Mutating an antibody Fv against an anti-anti-sigma factor

The binder covered a mostly helical surface of an actinomycete anti-anti-sigma factor, where exposed leucines lay between a cluster of acidic side chains and a patch rich in small residues.

Target sequence: MASVSEPPSTPFEVHRDRVDPHTVHLVGELDLATRDLLAAALSEAARPGHDLVVDCSQLDFIDASGISVLVHAAGMLGEGRLRLTSLRPGPAELIDLLDLPATVPNLCRDGSTR

Starting Fv: VH: QVQLQQSDAELVKPGASVKISCKASGYTFADHSIHWAKQKPEQGLEWIGYISLKYDSIKYNEKFKGKATLTADKSSSTAYMQLNSLTSEDSAVYFCKRNLKDHWGQGTTLTVSS VL: DIQMTQSPASLSVSVGETVTITCRASENVEFFLAWYQQKQGKSPQLLVYAASTLADGVPSRFSGSGSGTQYSLKINSLQSEDFGSYYCQHGYRLPFTFGGGTRLEIK

Computed backbone of the complex, before any changes:
């Protein structure tokens, strides 16, 4: 009788862009259980004075605990900006609900068509 | 300037329904959400729920599911809250507000009296 | 649901004094915390959001602070127009609950 192997991987992944070292790609669900993966990746990709692009096209879910990681990362950039791109309706609604762009001046969103 | 004008005070009998309106002006209604809150004398504020016009979504505090129904008419820039099966516990001042923490309406007093 | 515990429930103070009102959350709400002022017979008005950011037009004698589960609203050099009730509210997750309120009475 075969034993069950390790469970599947986490429901959240962060990928560094192949070309731009200041771009990361989010996949899956970002919450309290998974946010440390993002925190580590953003700490590696962030550089003071440089923009940090966070591609959200495959981000299915985010809560306020995940938002806090993005806010912290924006704080590491100094003059740079943290840019959220390609947000899906659910995560976009949370960003708007929290009034995040007004609360964190260097955190911004790209338009969906760019 | 941003204004939320609520309908007049209501005096109704137990078991009835009431529909409170919240007419918005001074901003693009379809780009925001309308939240509702209840305030009883000597009790604090309770968050009822919101309707997002931008994302066409409605969320309720579980305590108010079945009691409150949130709707909106984008063409008249008006949000509505219907309260059903009224009891004396529903006697309160009800507020609408733009977004979670933005502008408040003037309040609508509901008195449920036999 | 996240419970918000406000203290004190009421307070009588003189004009010119400094007041601190506290709000404790049953769970970490990060910095997603707002403060409102409600004068008698009026709608609540936003004072502070994101724990420490003053809303437009709010006098600088108001300040907010805190993180995690502990938050405070401080009013320096209290003015006669500051009487009324004060509420905190978290914006961390549904439902967005309020604190029980603090009634501030001016002697």
């Amino acid at each position: 009788m075969a034993s069950v192997s390790e469970p599947p991987s986490t429901p959240f992944e962060v990928h560094r862009d192949r070309v731009d070292p200041h771009t990361v790609h989010l996949v899956g669900e970002l919450d309290l259980a998974t946010r440390d993966l993002l925190a580590a990746a953003l700490s590696e990709a962030a550089r003071p004075g440089h923009d940090l692009v966070v591609d959200c096209s495959q981000l299915d879910f985010i809560d306020a605990s995940g938002i806090s990681v993005l806010v912290h990362a924006a704080g590491m950039l100094g003059e740079g900006r943290l840019r959220l791109t390609s947000l899906r309706p659910g995560p976009a609604e949370l960003i708007d609900l929290l009034d995040l762009p007004a609360t964190v001046p260097n955190l911004c969103r790209d338009g969906s068509t760019r | 300037q941003v204004q939320l004008q609520q309908s007049d005070a209501e005096l109704v009998k137990p078991g009835a329904s009431v529909k409170i309106s919240c007419k918005a002006s001074g901003y693009t209604f379809a780009d925001h959400s309308i939240h509702w809150a209840k305030q009883k004398p000597e009790q604090g504020l309770e968050w009822i729920g919101y309707i997002s016009l931008k994302y066409d979504s409605i969320k309720y505090n579980e305590k108010f599911k079945g009691k409150a129904t949130l709707t909106a008419d984008k063409s008249s820039s008006t949000a509505y809250m219907q309260l059903n099966s009224l009891t004396s516990e529903d006697s309160a001042v009800y507020f609408c507000k733009r977004n979670l923490k933005d502008h408040w309406g003037q309040g609508t007093t509901l008195t449920v009296s036999s | 649901d996240i419970q918000m515990t406000q203290s004190p429930a009421s307070l009588s103070v003189s004009v010119g004094e400094t007041v601190t009102i506290t709000c404790r959350a049953s769970e970490n709400v990060e910095f997603f915390l707002a403060w409102y002022q409600q004068k008698q017979g009026k709608s609540p008005q936003l004072l502070v959001y994101a724990a420490s950011t003053l809303a437009d037009g709010v006098p600088s004698r108001f300040s907010g602070s805190g993180s995690g589960t502990q938050y405070s609203l401080k009013i320096n050099s209290l003015q006669s127009e500051d009487f009324g009730s004060y509420y905190c509210q978290h914006g961390y997750r549904l439902p967005f609950t309020f604190g029980g309120g603090t009634r501030l009475e001016i002697k």

All structures and binding outcomes here were computed, and none was measured. HC and LC denote the binder's heavy and light chains, each numbered sequentially.

At the start, HC CDR-H2 faced target Glu93 and Asp96, while LC aromatics lay against target Ala64, Ile67, Leu97, Leu98 and Thr103. Each variant was compared with the baseline, the best design up to that point.

Glutamate in place of HC Ser52, tyrosine in place of LC Phe31 and isoleucine in place of LC Phe96 made the modelled interaction far weaker. No reliable pose emerged. Ser52 had sat near target Glu93, which might repel a glutamate. Phe31 had rested on target Val71 and Thr103, and Phe96 on Leu97. No single mutation could be blamed.

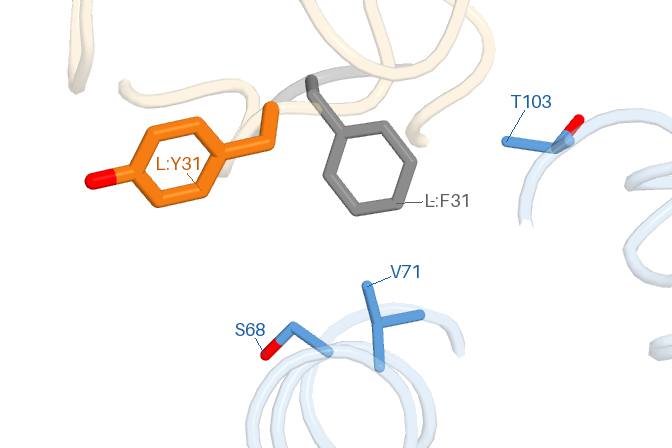
Tyrosine in place of LC Phe31 near target Ser68, Val71 and Thr103, with the old side chain gray, the new orange and the target blue. Here and below, any dashes link polar atoms that lie close in one sampled model; the text follows the consensus of the predictions, so the two can differ.

With serine in place of LC Phe31, the predicted effect was positive. Serine gave up the packing on target Val71 and only grazed Thr103. However, LC Phe32 now reached Thr103, and LC Tyr92 hydrogen-bonded to target Ser68 and the Ala64 backbone, although HC Tyr55 lost its bond to the target Ala92 backbone. The smaller residue may have let its neighbours settle closer. This became the baseline.

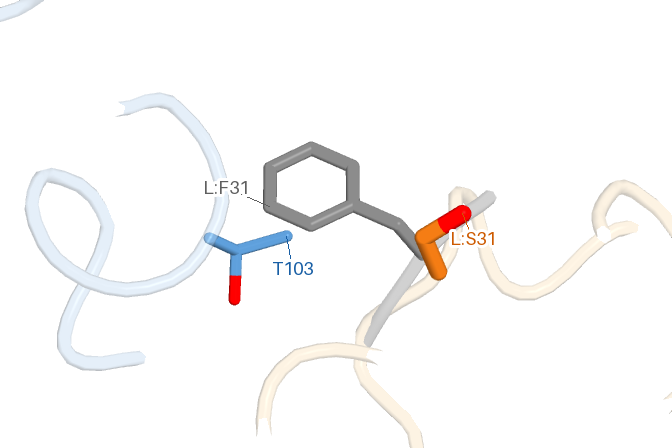
Serine in place of LC Phe31 beside target Thr103, with the old binder overlaid on the new pose.

Lysine in place of HC His32, together with glycine in place of HC Lys101, weakened the modelled interaction. Lys101's salt bridge to target Asp99 disappeared, and the new lysine only brushed that aspartate. The pose shifted, taking LC Phe32 off target Leu100 and Thr103.

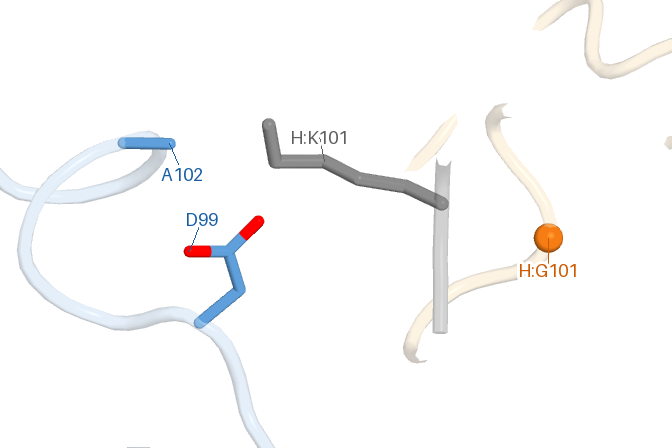
Glycine in place of HC Lys101 near target Asp99 and Ala102.

Aspartate in place of HC Tyr50, arginine in place of HC Lys54 and glutamate in place of HC Tyr55 had a strongly negative predicted effect. No dependable pose remained. Tyr50 had hydrogen-bonded to target Glu93 and covered Leu97, while Lys54 and Tyr55 engaged target Asp96. Trading aromatic rings for carboxylates probably suited this acidic patch poorly.

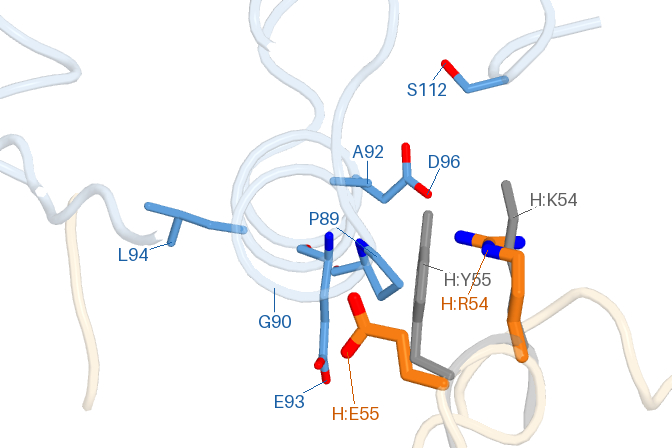
Glutamate in place of HC Tyr55 and arginine in place of HC Lys54, overlaid on the baseline pose near target Glu93 and Asp96.

Given isoleucine in place of HC Tyr55 and threonine in place of LC Tyr92, the modelled interaction became much weaker. The complex could not be placed with confidence. Tyr55 had lain across target Ala92, Glu93 and Asp96, and Tyr92 against Ala64. Both had made hydrogen bonds that short, branched replacements would struggle to reproduce.

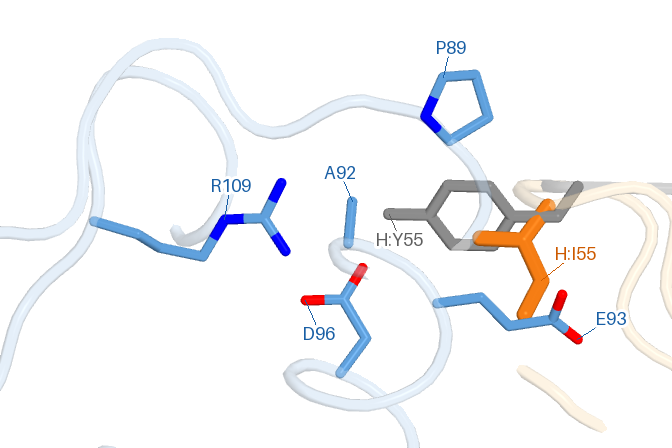
Isoleucine in place of HC Tyr55, overlaid on the baseline pose near target Ala92, Glu93 and Asp96.

Leucine in place of LC Gly91 left the modelled interaction about the same. Like glycine, it hardly touched target Leu98. New contacts, including HC Leu100 on target Leu97, may have offset lost packing by LC Phe32 and Tyr49. The baseline kept glycine.

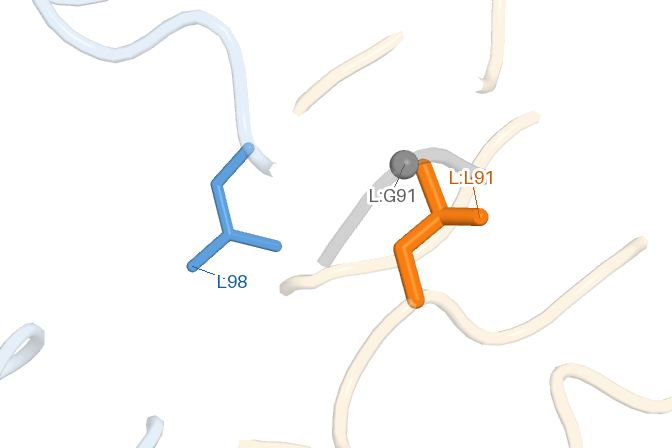
Leucine in place of LC Gly91 beside target Leu98.

The predicted effect was sharply negative for valine in place of HC Leu100, lysine in place of LC Ser31 and asparagine in place of LC Tyr92. The pose became uncertain. Leu100 and Ser31 had only skimmed target Leu97 and Thr103, respectively, so losing Tyr92's packing and hydrogen bonds was a plausible, unisolated cause.

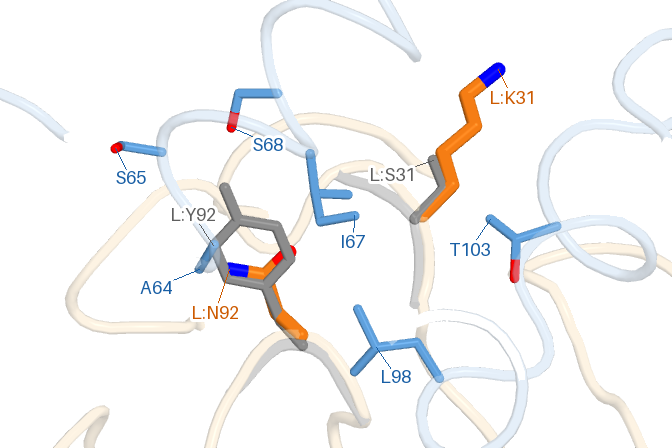
Asparagine in place of LC Tyr92 and lysine in place of LC Ser31, overlaid on the baseline pose near target Ala64, Ser68 and Thr103.

Glutamine in place of LC Tyr92, alone, greatly weakened the modelled interaction. No credible pose was found. Glutamine can form hydrogen bonds, so polarity was apparently not enough. The ring probably supplied both a flat surface against target Ala64 and the reach to Ser68.

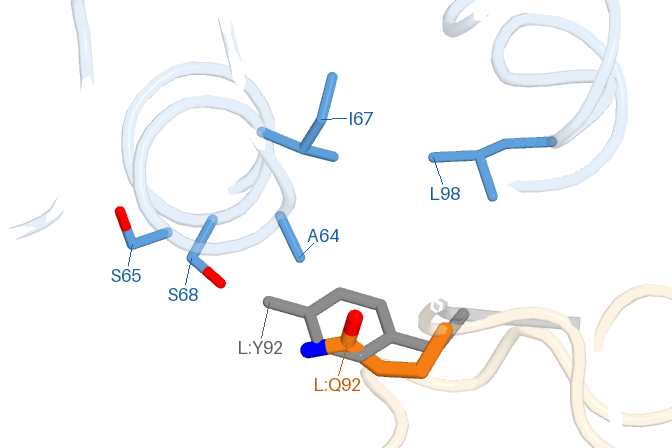
Glutamine in place of LC Tyr92, overlaid on the baseline pose near target Ala64 and Ser68.

Proline in place of HC Lys54 had a large negative predicted effect. The binder no longer docked convincingly. Lysine had formed a salt bridge with target Asp96, despite the like charge of nearby target Arg109. Proline removed that charge and may also have distorted CDR-H2.

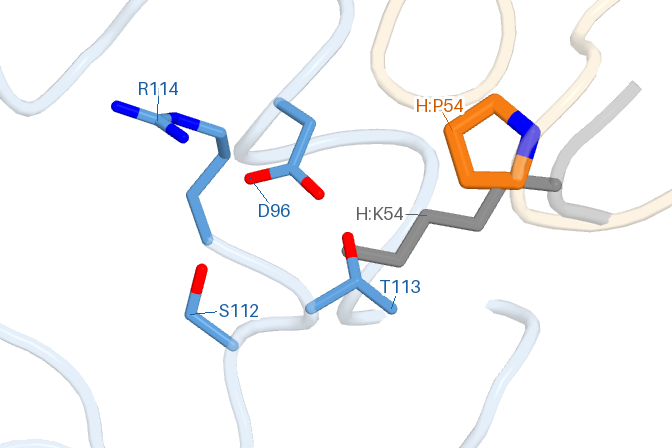
Proline in place of HC Lys54 near target Asp96.

With only glycine in place of HC Lys101, the modelled interaction was far weaker. No trustworthy pose survived, suggesting that the salt bridge to target Asp99 mattered, or that glycine loosened CDR-H3. The earlier variant with this mutation had suffered less, perhaps because its HC Lys32 kept a positive charge nearby.

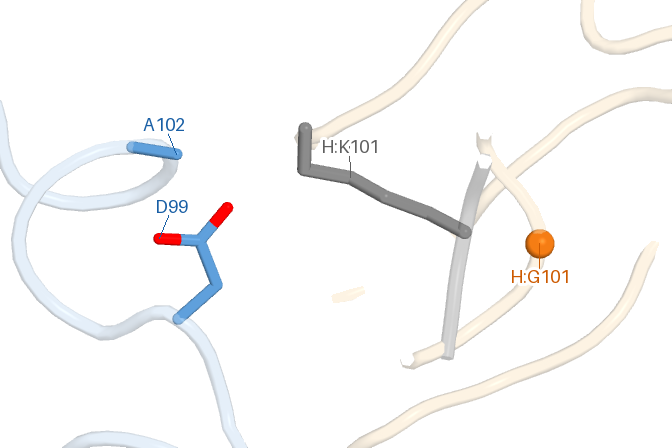
Glycine in place of HC Lys101, overlaid on the baseline pose near target Asp99 and Ala102.

Glycine in place of HC Tyr55 plus leucine in place of LC Phe96 gave a strongly negative predicted effect. The placement was unreliable. Glycine had no side chain to cover target Ala92, Glu93 and Asp96, and leucine offered less surface than the ring that had met target Leu97 and Leu98. Either loss could have contributed.

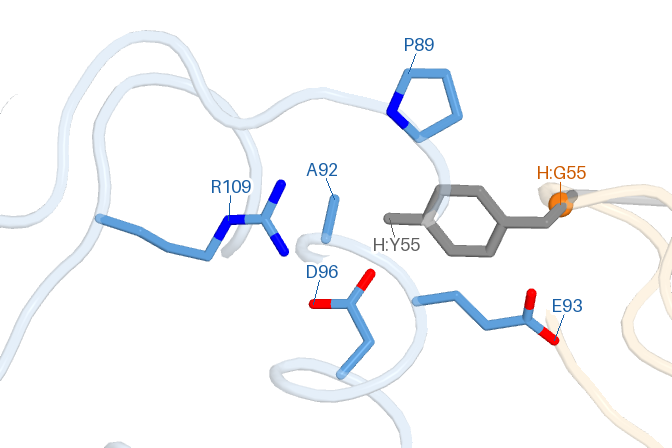
Glycine in place of HC Tyr55, overlaid on the baseline pose near target Ala92, Glu93 and Asp96.

Serine in place of LC Tyr49 and isoleucine in place of LC Phe96 made the modelled interaction weaker. Framework residue Tyr49 had packed against target Ala102, whereas serine just grazed Thr103. Isoleucine lost steady contact with target Leu97 and Leu98, and LC Tyr92's hydrogen bonds also went. The smaller side chains seemed to leave the interface underfilled.

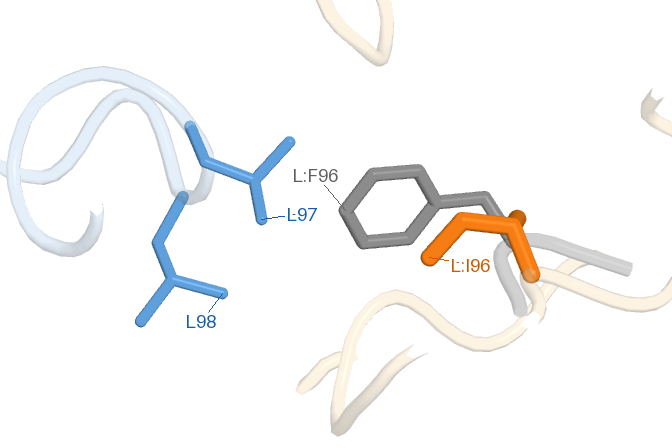
Isoleucine in place of LC Phe96 near target Leu97 and Leu98.

For aspartate in place of HC Ser52 with phenylalanine in place of HC Tyr55, the predicted effect was heavily negative. No convincing complex formed. Phenylalanine kept the ring but lacked the hydroxyl that had bonded to target Asp96, while aspartate put negative charge near target Glu93. These effects could not be separated.

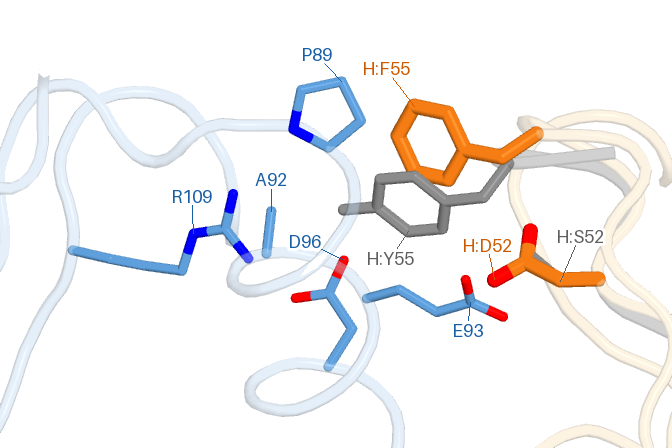
Phenylalanine in place of HC Tyr55 and aspartate in place of HC Ser52, overlaid on the baseline pose near target Glu93 and Asp96.

Threonine in place of HC Tyr50, valine in place of LC Phe32 and isoleucine in place of LC Leu94 weakened the modelled interaction greatly. Threonine lost the hydrogen bond to target Glu93 and scarcely reached Leu97. Phe32 had spanned target Ile67, Val71, Leu98, Leu100 and Thr103, but valine only brushed Val71 and Thr103. Isoleucine gained packing on target Leu97, evidently too little to compensate.

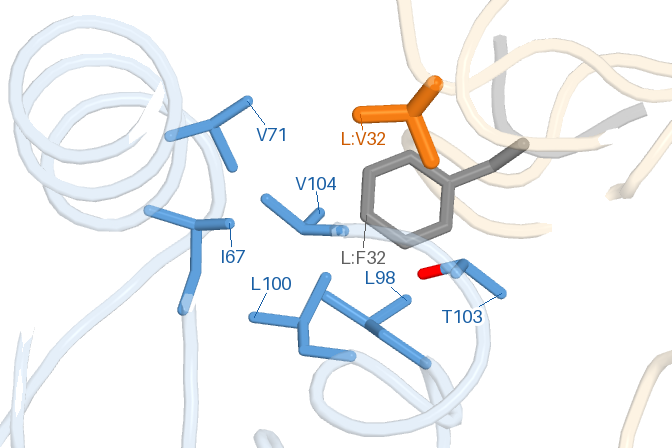
Valine in place of LC Phe32 near target Ile67, Val71, Leu98 and Thr103.

With threonine in place of HC Asn99 and isoleucine in place of LC Val29, the modelled interaction grew stronger. Neither original residue had steady target contact, and of the replacements only threonine came near, grazing target Asp99. HC Leu100 now packed on that aspartate, while HC Lys101 exchanged its salt bridge for a hydrogen bond to the target Ala102 backbone. The benefit was probably indirect, through loop shape. Both mutations entered the baseline.

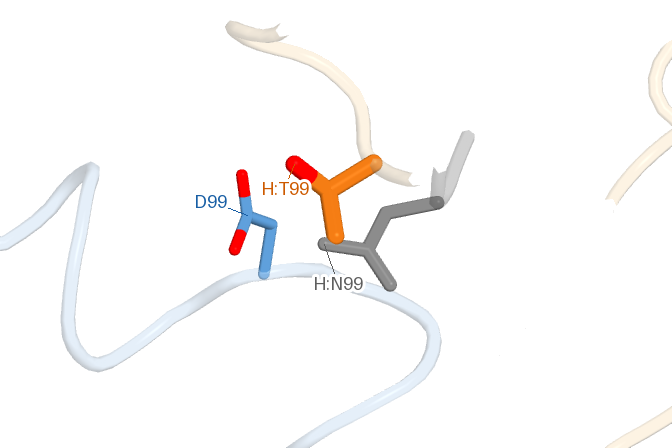
Threonine in place of HC Asn99 beside target Asp99, with the old binder overlaid on the new pose.

Alanine in place of HC Ser33, leucine in place of LC Gly91 and tryptophan in place of LC Phe96 had a positive predicted effect. Phenylalanine had by then packed only on target Leu97, whereas tryptophan covered Leu98 too, plausibly filling this hydrophobic patch better. The new alanine and leucine touched target Leu97 and Leu98, respectively, only lightly. HC Tyr55 gained a hydrogen bond to target Arg109, and HC Thr99 one to target Asp99. All three mutations were kept, with their individual shares unresolved.

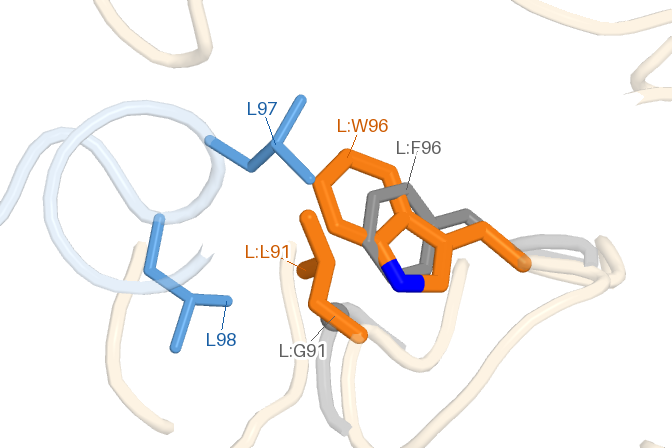
Tryptophan in place of LC Phe96 and leucine in place of LC Gly91 beside target Leu97 and Leu98.

That variant was the best overall, with a confidently modelled interface and a predicted interaction far stronger than at the start. Its new residues were HC Ala33 and Thr99, and LC Ile29, Ser31, Leu91 and Trp96.

Final Fv: VH: QVQLQQSDAELVKPGASVKISCKASGYTFADHAIHWAKQKPEQGLEWIGYISLKYDSIKYNEKFKGKATLTADKSSSTAYMQLNSLTSEDSAVYFCKRTLKDHWGQGTTLTVSS VL: DIQMTQSPASLSVSVGETVTITCRASENIESFLAWYQQKQGKSPQLLVYAASTLADGVPSRFSGSGSGTQYSLKINSLQSEDFGSYYCQHLYRLPWTFGGGTRLEIK

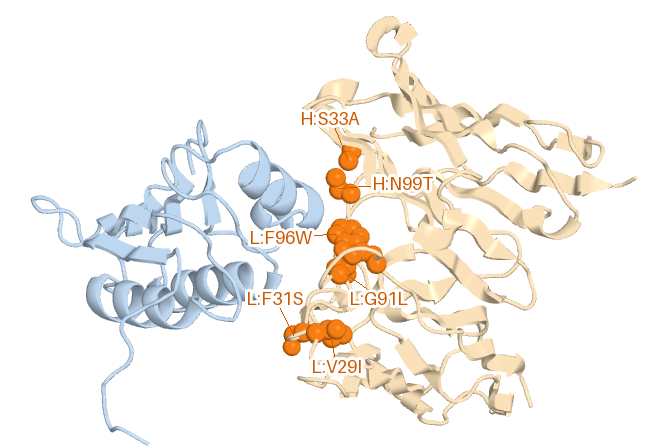
The final complex, with the target pale blue, the binder pale orange and side chains that differ from the start as orange spheres.

For this target, the predictions favored hydrogen-bond donors and positive charge along the acidic stretch: HC Tyr50 and Ser57 at target Glu93, HC Lys54 and Tyr55 at Asp96, and HC Thr99 and Lys101 around Asp99 and Ala102. They favored large aromatics on the nonpolar surface: LC Trp96 over target Leu97 and Leu98, LC Phe32 over Ile67 and Leu98, LC Tyr92 against Ala64, and LC Tyr49 against Thr103. At the edge, LC Glu30 paired with target Arg35, and serine was preferred to phenylalanine at LC position 31.

Single mutations argued against glutamine at LC position 92, proline at HC 54 and glycine at HC 101. Combined mutations suggested, less firmly, avoiding acidic residues in CDR-H2 near target Glu93 and Asp96, and avoiding smaller replacements for the aromatics that carried the interface.